The starting design is an antibody Fv, made of a VH and a VL chain, and its target is a bacterial cyclophilin TM1367-like domain-containing protein. The model cannot place this Fv on the target with confidence, so we begin without dependable contacts. Every structure and outcome here is computed, and none is measured.

Target sequence: MIEPGKLVRVKIGDLTLNAELYRSDAAEDFWESLPQSGTVNRWGQEVYAAIPLQLEPTAEDREVVFVGELAYWPPGSALCVFWGPTPASRSPEEIRAASKVIPLGRLRIVPTPDLDSSQAGDTITVERAE

Starting design: VH: QVQLKESGPGLVAPSQSLSITCTVSGFSLTDYIVNWVRQPPGKGLEWLGMILTDGIATYNSALKSRLSISKDNSKSQVFLKMNSLHTDDTARYYCARLSYKGLDYWGQGTTLTVSS VL: DIQMTQSPASLSASVGETVTITCRASGNINNDLAWYQQKQGKSPQLLVYYANNLADGVPSRFSGSGSGTQYSLKINSLQPEDFGSYYCQHQTITSWTFGGGTKLEIK

Predicted complex (target, then binder):
Amino acid sequence: MIEPGKLVRVKIGDLTLNAELYRSDAAEDFWESLPQSGTVNRWGQEVYAAIPLQLEPTAEDREVVFVGELAYWPPGSALCVFWGPTPASRSPEEIRAASKVIPLGRLRIVPTPDLDSSQAGDTITVERAE
Amino acid sequence: QVQLKESGPGLVAPSQSLSITCTVSGFSLTDYIVNWVRQPPGKGLEWLGMILTDGIATYNSALKSRLSISKDNSKSQVFLKMNSLHTDDTARYYCARLSYKGLDYWGQGTTLTVSS
Amino acid sequence: DIQMTQSPASLSASVGETVTITCRASGNINNDLAWYQQKQGKSPQLLVYYANNLADGVPSRFSGSGSGTQYSLKINSLQPEDFGSYYCQHQTITSWTFGGGTKLEIK
């Protein structure tokens, strides 16, 4: 029996999204650290924000990520949300972080136009959903 | 402390090859992309290419046939090679670190003169 | 490839003046644009990233703006240390091109 993933609510400015966390130790540590808040920065079709959390590298860390993926970027202690190409991407179909990120989960719905409207300086928050 | 430092041959004859080394400290090449940029005397900046953290490089399309970028993560070194040099390749060559904030740290640059 | 047209190529201004430098991209670059300052004989330094965010340590008299294909760098109340060259750069996925530069000289 597969247990449901842990559900979180992600707010970026006025945009509210639901995401499901992976069943990894890193995702569990992230869950235990919630709520988290930070100031948004943009990098192509990605937002990231420094958060007060230190996660250990894992064997599952990767540069190429999935559409709607939440991840942690260790060099900046940053929560990242990806929904499309970044400056590091090599093609329009590739979603690539600046360096290896620790996968945390995925958005349930990826509203690209709304995400594209997010601005540096917005607040991102992540909290546990029921 | 983040630092980048370029070293190269200084003077090279036309038709020869260039090899420049960027030695970095204060960060890991597995965490940050490194770019190469050049500046001919009295002219503007020209992007040459970059090497991604996994070792894949991308290049300025106009120069791609002559360029090769590689790195050695354990030595903290990035290498720029350019073949078939012309006098037009005379420039100051920089390496720079790419973060989410852009090219945030630059080396001092090294001058290459292509002359007989 | 996306081309960057930066203007003016040179600009003379006095301390205390306000100046604006512009970059036009040949296609939409979605705010993936940075501004750099290069003082005579020195390496470039990042001023602005993602069109309108100041890099660490950059004075608030600098500001970036724009969207789509049109972008500007504004310097309010010029100081002696602001004279030098300025470059925009777009950072879209297949092409990383600098503008031609703007040399800002003291009048």

Residues are numbered sequentially along each chain, not by an antibody numbering scheme. Each mutant is made from, and compared with, the template: the best design so far.

## Mutant 1: VH 33

VH I33->T puts a smaller, polar side chain in CDR-H1, where the isoleucine has no reliable contacts. Could it give the binder a tighter predicted hold on the target?

Prediction: No, a looser hold. The placement stays uncertain, so contacts cannot explain the decline. The template keeps VH I33.

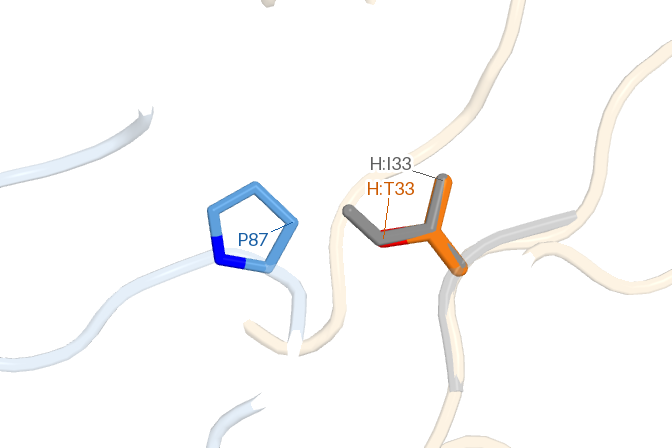
VH I33->T near target P87, with the old binder laid onto the new pose; in close-ups the old side chain is gray, the new one orange and target residues blue. Throughout, dashed lines are the polar contacts of just the one model drawn; the text follows the consensus of the predictions, so the two can differ.

## Mutant 2: VL 49

VL Y49->F removes the hydroxyl from a framework tyrosine with no established partner. Is predicted binding preserved, improved, or reduced?

Prediction: Preserved. The Fv still has no settled position. The edit is chemically modest, and it is not carried forward.

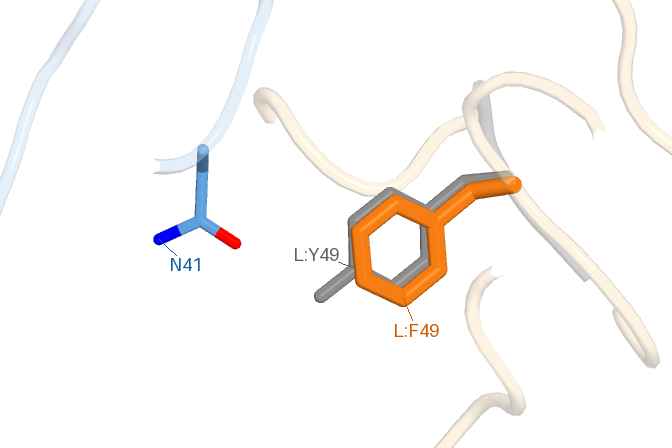
VL Y49->F near target N41.

## Mutant 3: VH 31

VH D31->P replaces a CDR-H1 aspartate whose contacts are unknown at this stage. How would you describe its impact on modelled binding?

Prediction: Negative, most likely. Proline removes a charge and restricts the backbone, but without a trustworthy pose we cannot tell whether either matters. VH D31 stays.

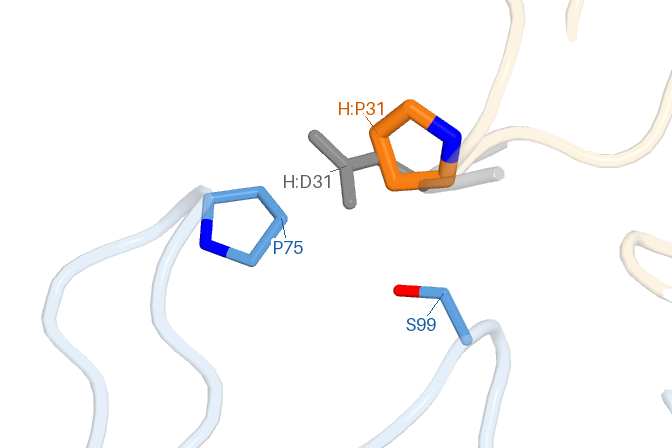
VH D31->P with target P75 and S99.

## Mutant 4: VH 56 and 58, VL 50

VH I56->L/VH T58->N/VL Y50->W alters CDR-H2 and CDR-L2, at positions with no defined contacts so far. Is the effect on computed affinity enhancing, neutral, or detrimental?

Prediction: Enhancing, by a large margin. The Fv now docks confidently. VH L56 rests against target R90, VH N58 hydrogen-bonds to the same arginine, and VL W50 lies against target R42.

Arginine offers a greasy stem and a flat, charged tip that donates hydrogen bonds, so leucine, asparagine and tryptophan are all plausible partners. Because the edits arrive together, none can be singled out. All three enter the template.

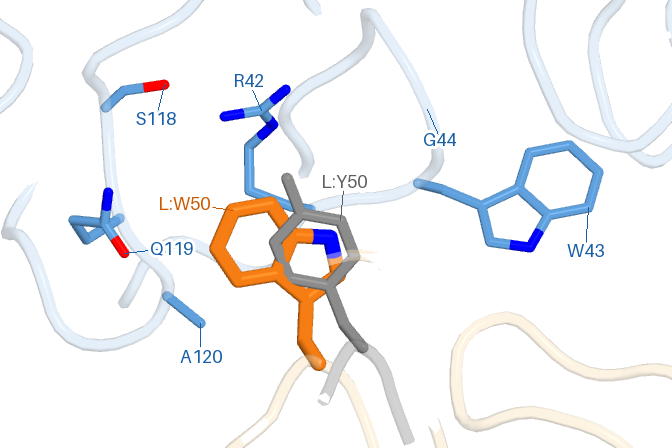
VL Y50->W with target R42, W43, G44 and Q119.

## Mutant 5: VH 33

In the docked template, VH I33 only grazes target W43, A88 and A98. VH I33->Y offers them an aromatic ring. Is this mutant predicted to be affinity-enhancing, affinity-reducing, or neutral?

Prediction: Affinity-reducing, severely. The model loses its confident placement. Light contact need not mean spare room, and the ring may crowd the interface. The smaller threonine also fared worse, though before any pose was established. The template keeps isoleucine.

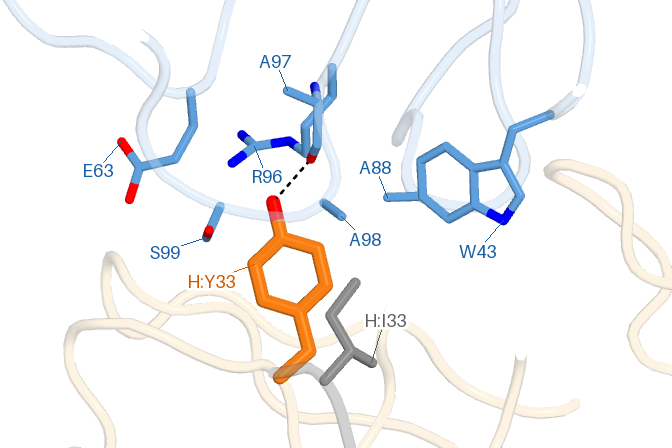
VH I33->Y with target W43, A88 and A98.

## Mutant 6: VH 52

VH L52, in CDR-H2, nestles against target A88, R90 and R96. Could VH L52->F tighten the predicted hold?

Prediction: No, a far looser hold. The docking becomes unreliable. Both side chains are hydrophobic, so the likely difficulty is shape: a flat ring may not settle where branched leucine does. The edit is dropped.

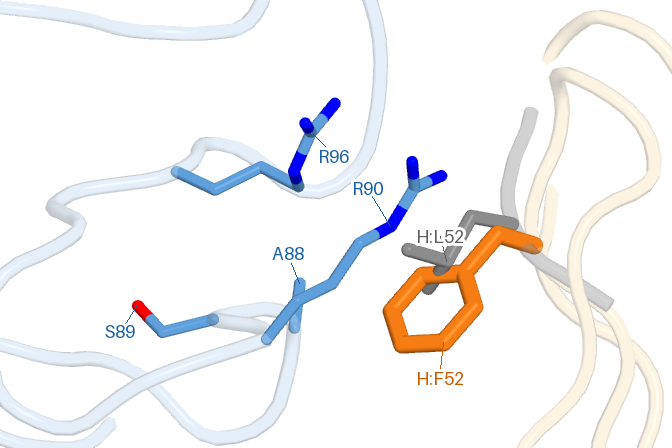
VH L52->F with target A88, R90 and R96.

## Mutant 7: VH 54 and 56, VL 32

VH D54 forms a salt bridge with target R96 while sitting near the like-charged target E63. VH L56 leans on target R90, and VL D32 brushes target G44. Is predicted binding preserved, improved, or reduced by VH D54->A/VH L56->V/VL D32->S?

Prediction: Greatly reduced. No dependable pose remains. Alanine cannot form the salt bridge and valine has less reach, which may outweigh any relief of repulsion from target E63. The three effects cannot be separated, and the template is unchanged.

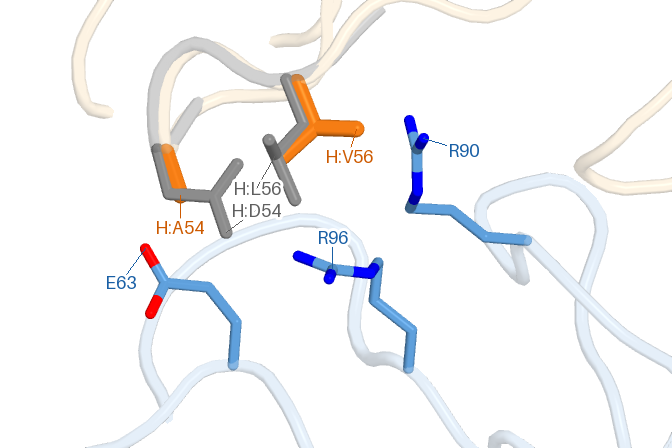
VH D54->A/VH L56->V with target E63, R90 and R96, the mutant laid onto the template's pose.

## Mutant 8: VL 93

VL I93, in CDR-L3, lies along target loop residues P85, S89, S91 and P92. VL I93->L moves the side chain's branch point outward. What is its impact on modelled binding?

Prediction: Positive, most likely. The leucine itself only skims target S89, but VL D32 gains a hydrogen bond to the backbone of target G44, and VL T94 comes to rest on target R90. The benefit may therefore be indirect, with neighboring residues seating better. VL L93 joins the template.

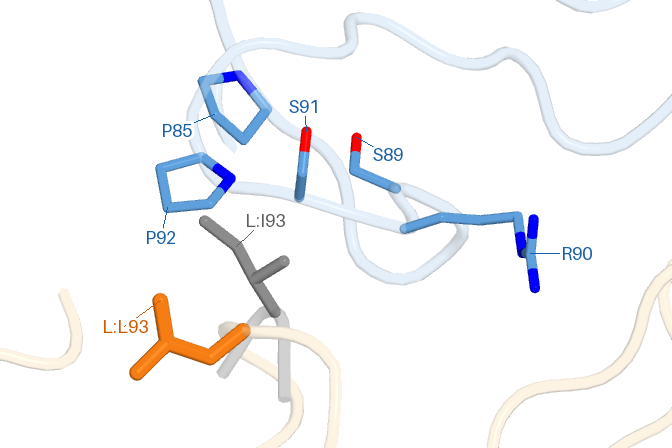
VL I93->L with target P85, S89, R90, S91 and P92.

## Mutant 9: VH 53

VH T53, in CDR-H2, hydrogen-bonds to target E63 and sits against target S99. Is the effect of VH T53->L on computed affinity enhancing, neutral, or detrimental?

Prediction: Detrimental, strongly so. The Fv no longer finds a convincing position. Leucine is larger and has no hydroxyl, so it probably deprives the glutamate of a partner while crowding a polar spot. Threonine stays.

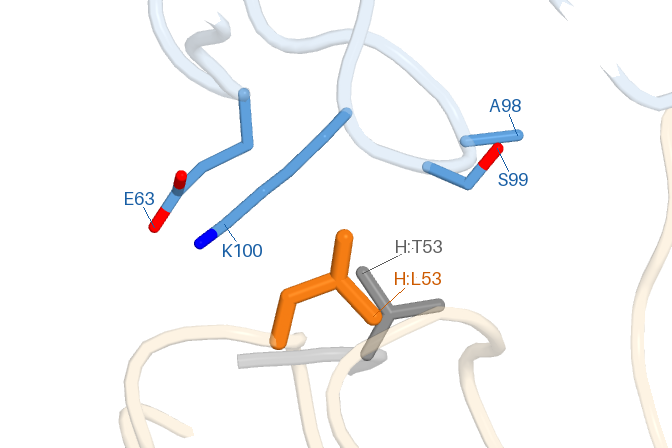
VH T53->L with target E63 and S99.

## Mutant 10: VH 52, VL 32 and 50

VH L52 contacts target A88, R90 and R96, VL D32 bonds to the backbone of target G44, and VL W50 covers target R42 and Q119. Is VH L52->A/VL D32->R/VL W50->Y predicted to be affinity-enhancing, affinity-reducing, or neutral?

Prediction: Affinity-reducing, by a wide margin. Confidence in the pose disappears. Alanine and tyrosine offer less surface than the residues they replace, and arginine reverses a charge in the neighborhood of target R42. Any of these could contribute, and none is kept.

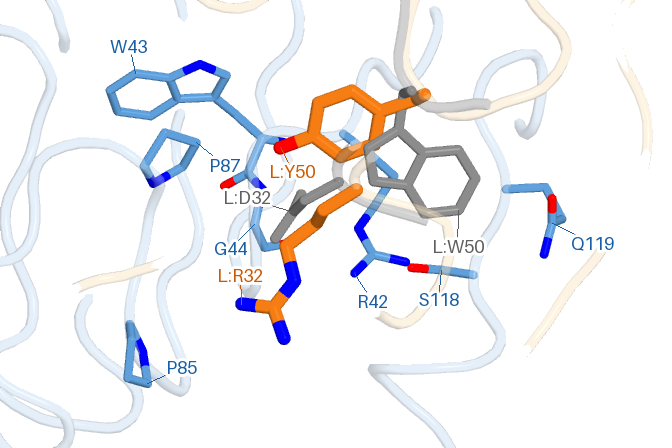
VL W50->Y/VL D32->R with target R42, W43, G44 and Q119, the mutant laid onto the template's pose.

## Mutant 11: VH 100

VH Y100, in CDR-H3, fits among target W43, Y48, W73 and A98 and hydrogen-bonds to target E46. Could VH Y100->K give a tighter predicted hold?

Prediction: Yes, a tighter hold. Lysine keeps those packing partners and replaces the hydrogen bond with a salt bridge to target E46. An aromatic pocket containing an acid plausibly suits lysine: its carbon chain can lie along the rings while its positive tip meets the carboxylate. The template takes VH K100.

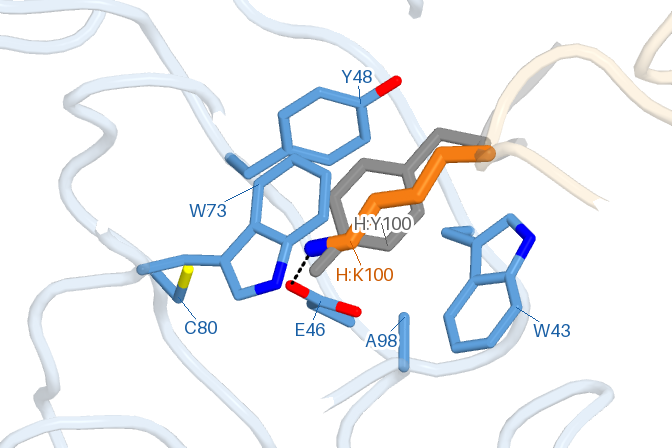
VH Y100->K with target W43, E46, Y48, W73 and A98.

## Mutant 12: VH 54

VH D54 pairs with target R96 and presses against target E63 despite their shared charge. VH D54->E adds one methylene. Is predicted binding preserved, improved, or reduced?

Prediction: Sharply reduced. Glutamate makes the same contacts, salt bridge included, so they do not explain the result. A longer acid may be harder to fit beside target E63, but that is conjecture. Aspartate remains.

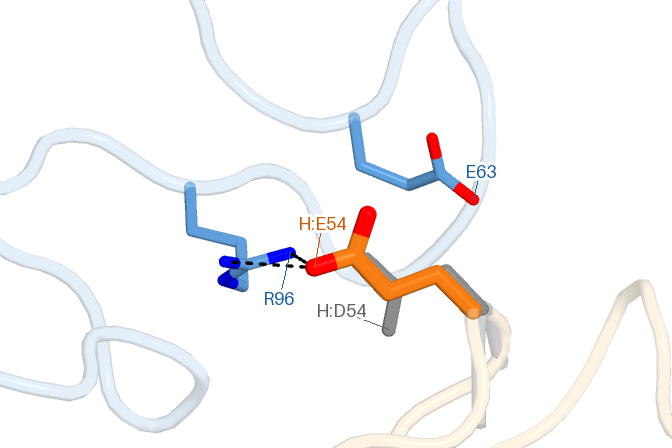
VH D54->E with target E63 and R96.

## Mutant 13: VH 54 and 100, VL 32

VH D54 sits by target E63 and R96, VH K100 reaches target E46 in the aromatic pocket, and VL D32 bonds to target G44. How does VH D54->E/VH K100->N/VL D32->L affect modelled binding?

Prediction: Very negatively, most likely. The model can no longer dock the Fv reliably. Asparagine lacks lysine's length and charge, and a leucine side chain cannot hydrogen-bond. Still, VH D54->E is costly alone, so this mutant says little about the other two edits. The template stands.

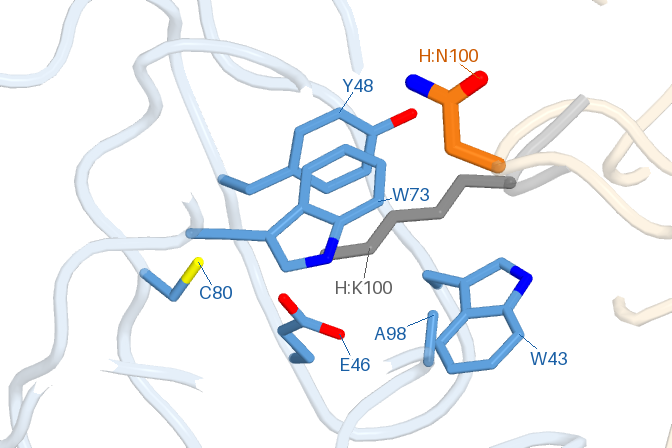
VH K100->N with target W43, E46, Y48 and W73, the mutant laid onto the template's pose.

## Mutant 14: VH 58 and 98, VL 53

VH N58 hydrogen-bonds to target R90 and the backbone of target S89. VH L98 makes glancing contact with target W43, as VL N53 does with target A120. Is the effect of VH N58->M/VH L98->I/VL N53->R on computed affinity enhancing, neutral, or detrimental?

Prediction: Heavily detrimental. VH M58 touches target R90 without the hydrogen bonds, and VH I98 has no consistent contact. VL R53 settles against target A120 and VL L93 against target P92, but this added packing apparently does not compensate. The lost hydrogen bonds are a plausible cause, though not an isolated one. None of the edits is retained.

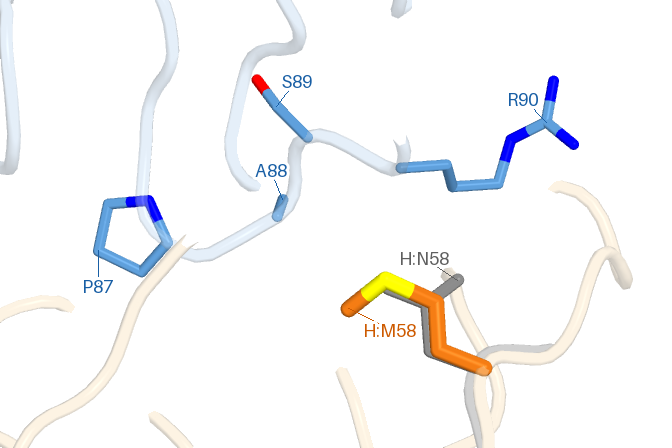
VH N58->M with target S89 and R90.

## Mutant 15: VH 100

VH K100 lies against target W43, Y48, W73 and A98, with its salt bridge to target E46. Is VH K100->I predicted to be affinity-enhancing, affinity-reducing, or neutral?

Prediction: Affinity-reducing. Isoleucine still meets the aromatic rings, and its backbone hydrogen-bonds to target W43, but it loses target A98 and E46. Tyrosine and lysine both engage that glutamate, which suggests that hydrophobic filling alone is not enough. Lysine stays.

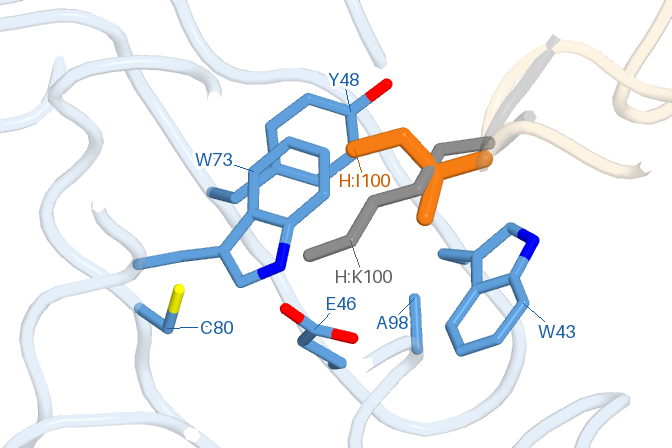
VH K100->I with target W43, E46, Y48, W73 and A98.

## Mutant 16: VH 100

VH K100->D puts a short acid in place of the lysine that spans the aromatic pocket to target E46. Could it tighten the predicted hold?

Prediction: No, a much looser hold. Within the pocket, aspartate engages only target Y48, by packing and a hydrogen bond. Elsewhere, VL L93 picks up target P85, while VH D31 slips off target P75. Aspartate probably fills the pocket poorly and is repelled by target E46, which would explain a steeper fall than with isoleucine. The template keeps VH K100.

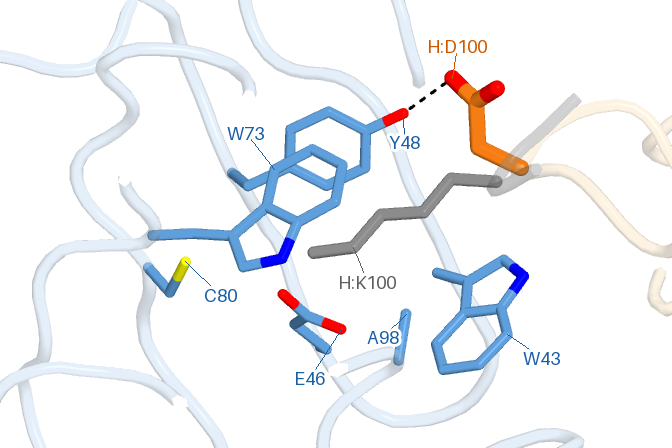
VH K100->D with target W43, E46, Y48 and W73.

## Mutant 17: VH 52

VH L52->W brings a double ring to the position bordered by target A88, R90 and R96. Is predicted binding preserved, improved, or reduced?

Prediction: Reduced. Tryptophan contacts target A88 and R90 and hydrogen-bonds to the A88 backbone, but loses target R96. VH Y32 gains contact with target P75, and VH D54 gains a salt bridge to target R90 while easing off target E63. Meanwhile, VH A57 and VH N58 lose their hydrogen bonds to target R90.

The ring seems to disturb the network around that arginine. Size alone cannot be the explanation, since the smaller phenylalanine cost more in an earlier template. Leucine stays.

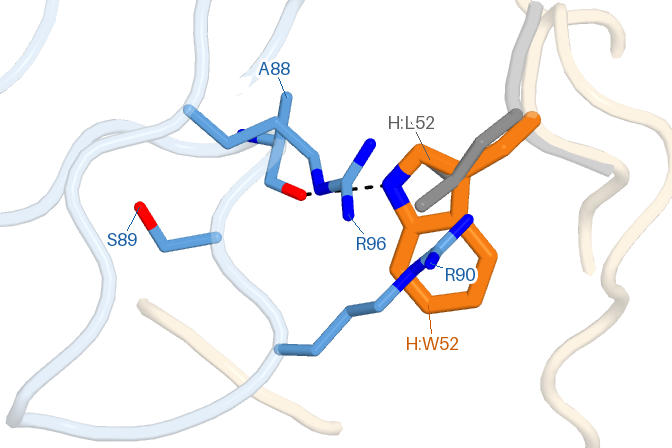
VH L52->W with target A88, R90 and R96.

## What this target wants

The best design is mutant 11, carrying VH I56->L/VH T58->N/VH Y100->K/VL Y50->W/VL I93->L. It docks confidently and is predicted to bind far better than the starting design.

Final design: VH: QVQLKESGPGLVAPSQSLSITCTVSGFSLTDYIVNWVRQPPGKGLEWLGMILTDGLANYNSALKSRLSISKDNSKSQVFLKMNSLHTDDTARYYCARLSKKGLDYWGQGTTLTVSS VL: DIQMTQSPASLSASVGETVTITCRASGNINNDLAWYQQKQGKSPQLLVYWANNLADGVPSRFSGSGSGTQYSLKINSLQPEDFGSYYCQHQTLTSWTFGGGTKLEIK

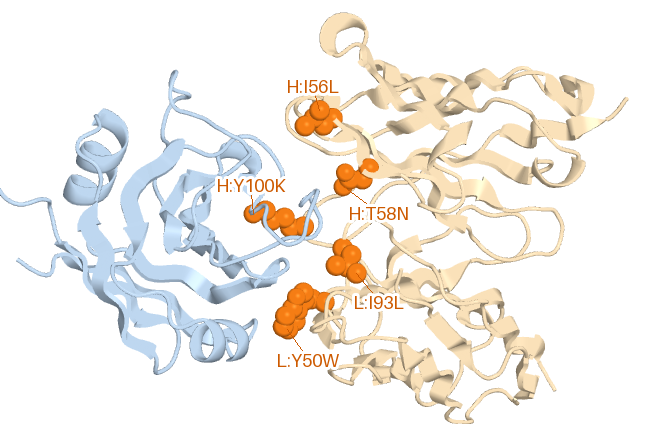
The whole final complex, with the target pale blue, the binder pale orange and side chains that differ from the start shown as orange spheres.

The predictions favor a long, positive side chain at VH 100, able to lie among target W43, Y48 and W73 and reach target E46. Lysine does better than tyrosine, isoleucine falls short of lysine, and aspartate falls far short.

Around target R90, they favor a mix of aliphatic packing and hydrogen bonding. VH L52, VH L56 and VL T94 supply the packing, while VH N58 and the backbone of VH A57 supply the bonds. Nearby, they favor short polar residues: VH T53 for target E63, and VH D54 for target R96.

The modelled interface is completed by VH D31 at target P75 and S99, VL W50 on target R42, VL D32 at target G44, and VL Q91 and VL W96 against target P87. Leucine is preferred to isoleucine at VL 93, apparently for its effect on neighbors. The preferences at VH 56, VH 58, VL 32 and VL 50 are less certain, because those positions change only in combination.

The predictions argue against aromatic rings at VH 33 and VH 52, leucine at VH 53, a longer acid at VH 54, and a negative charge at VH 100.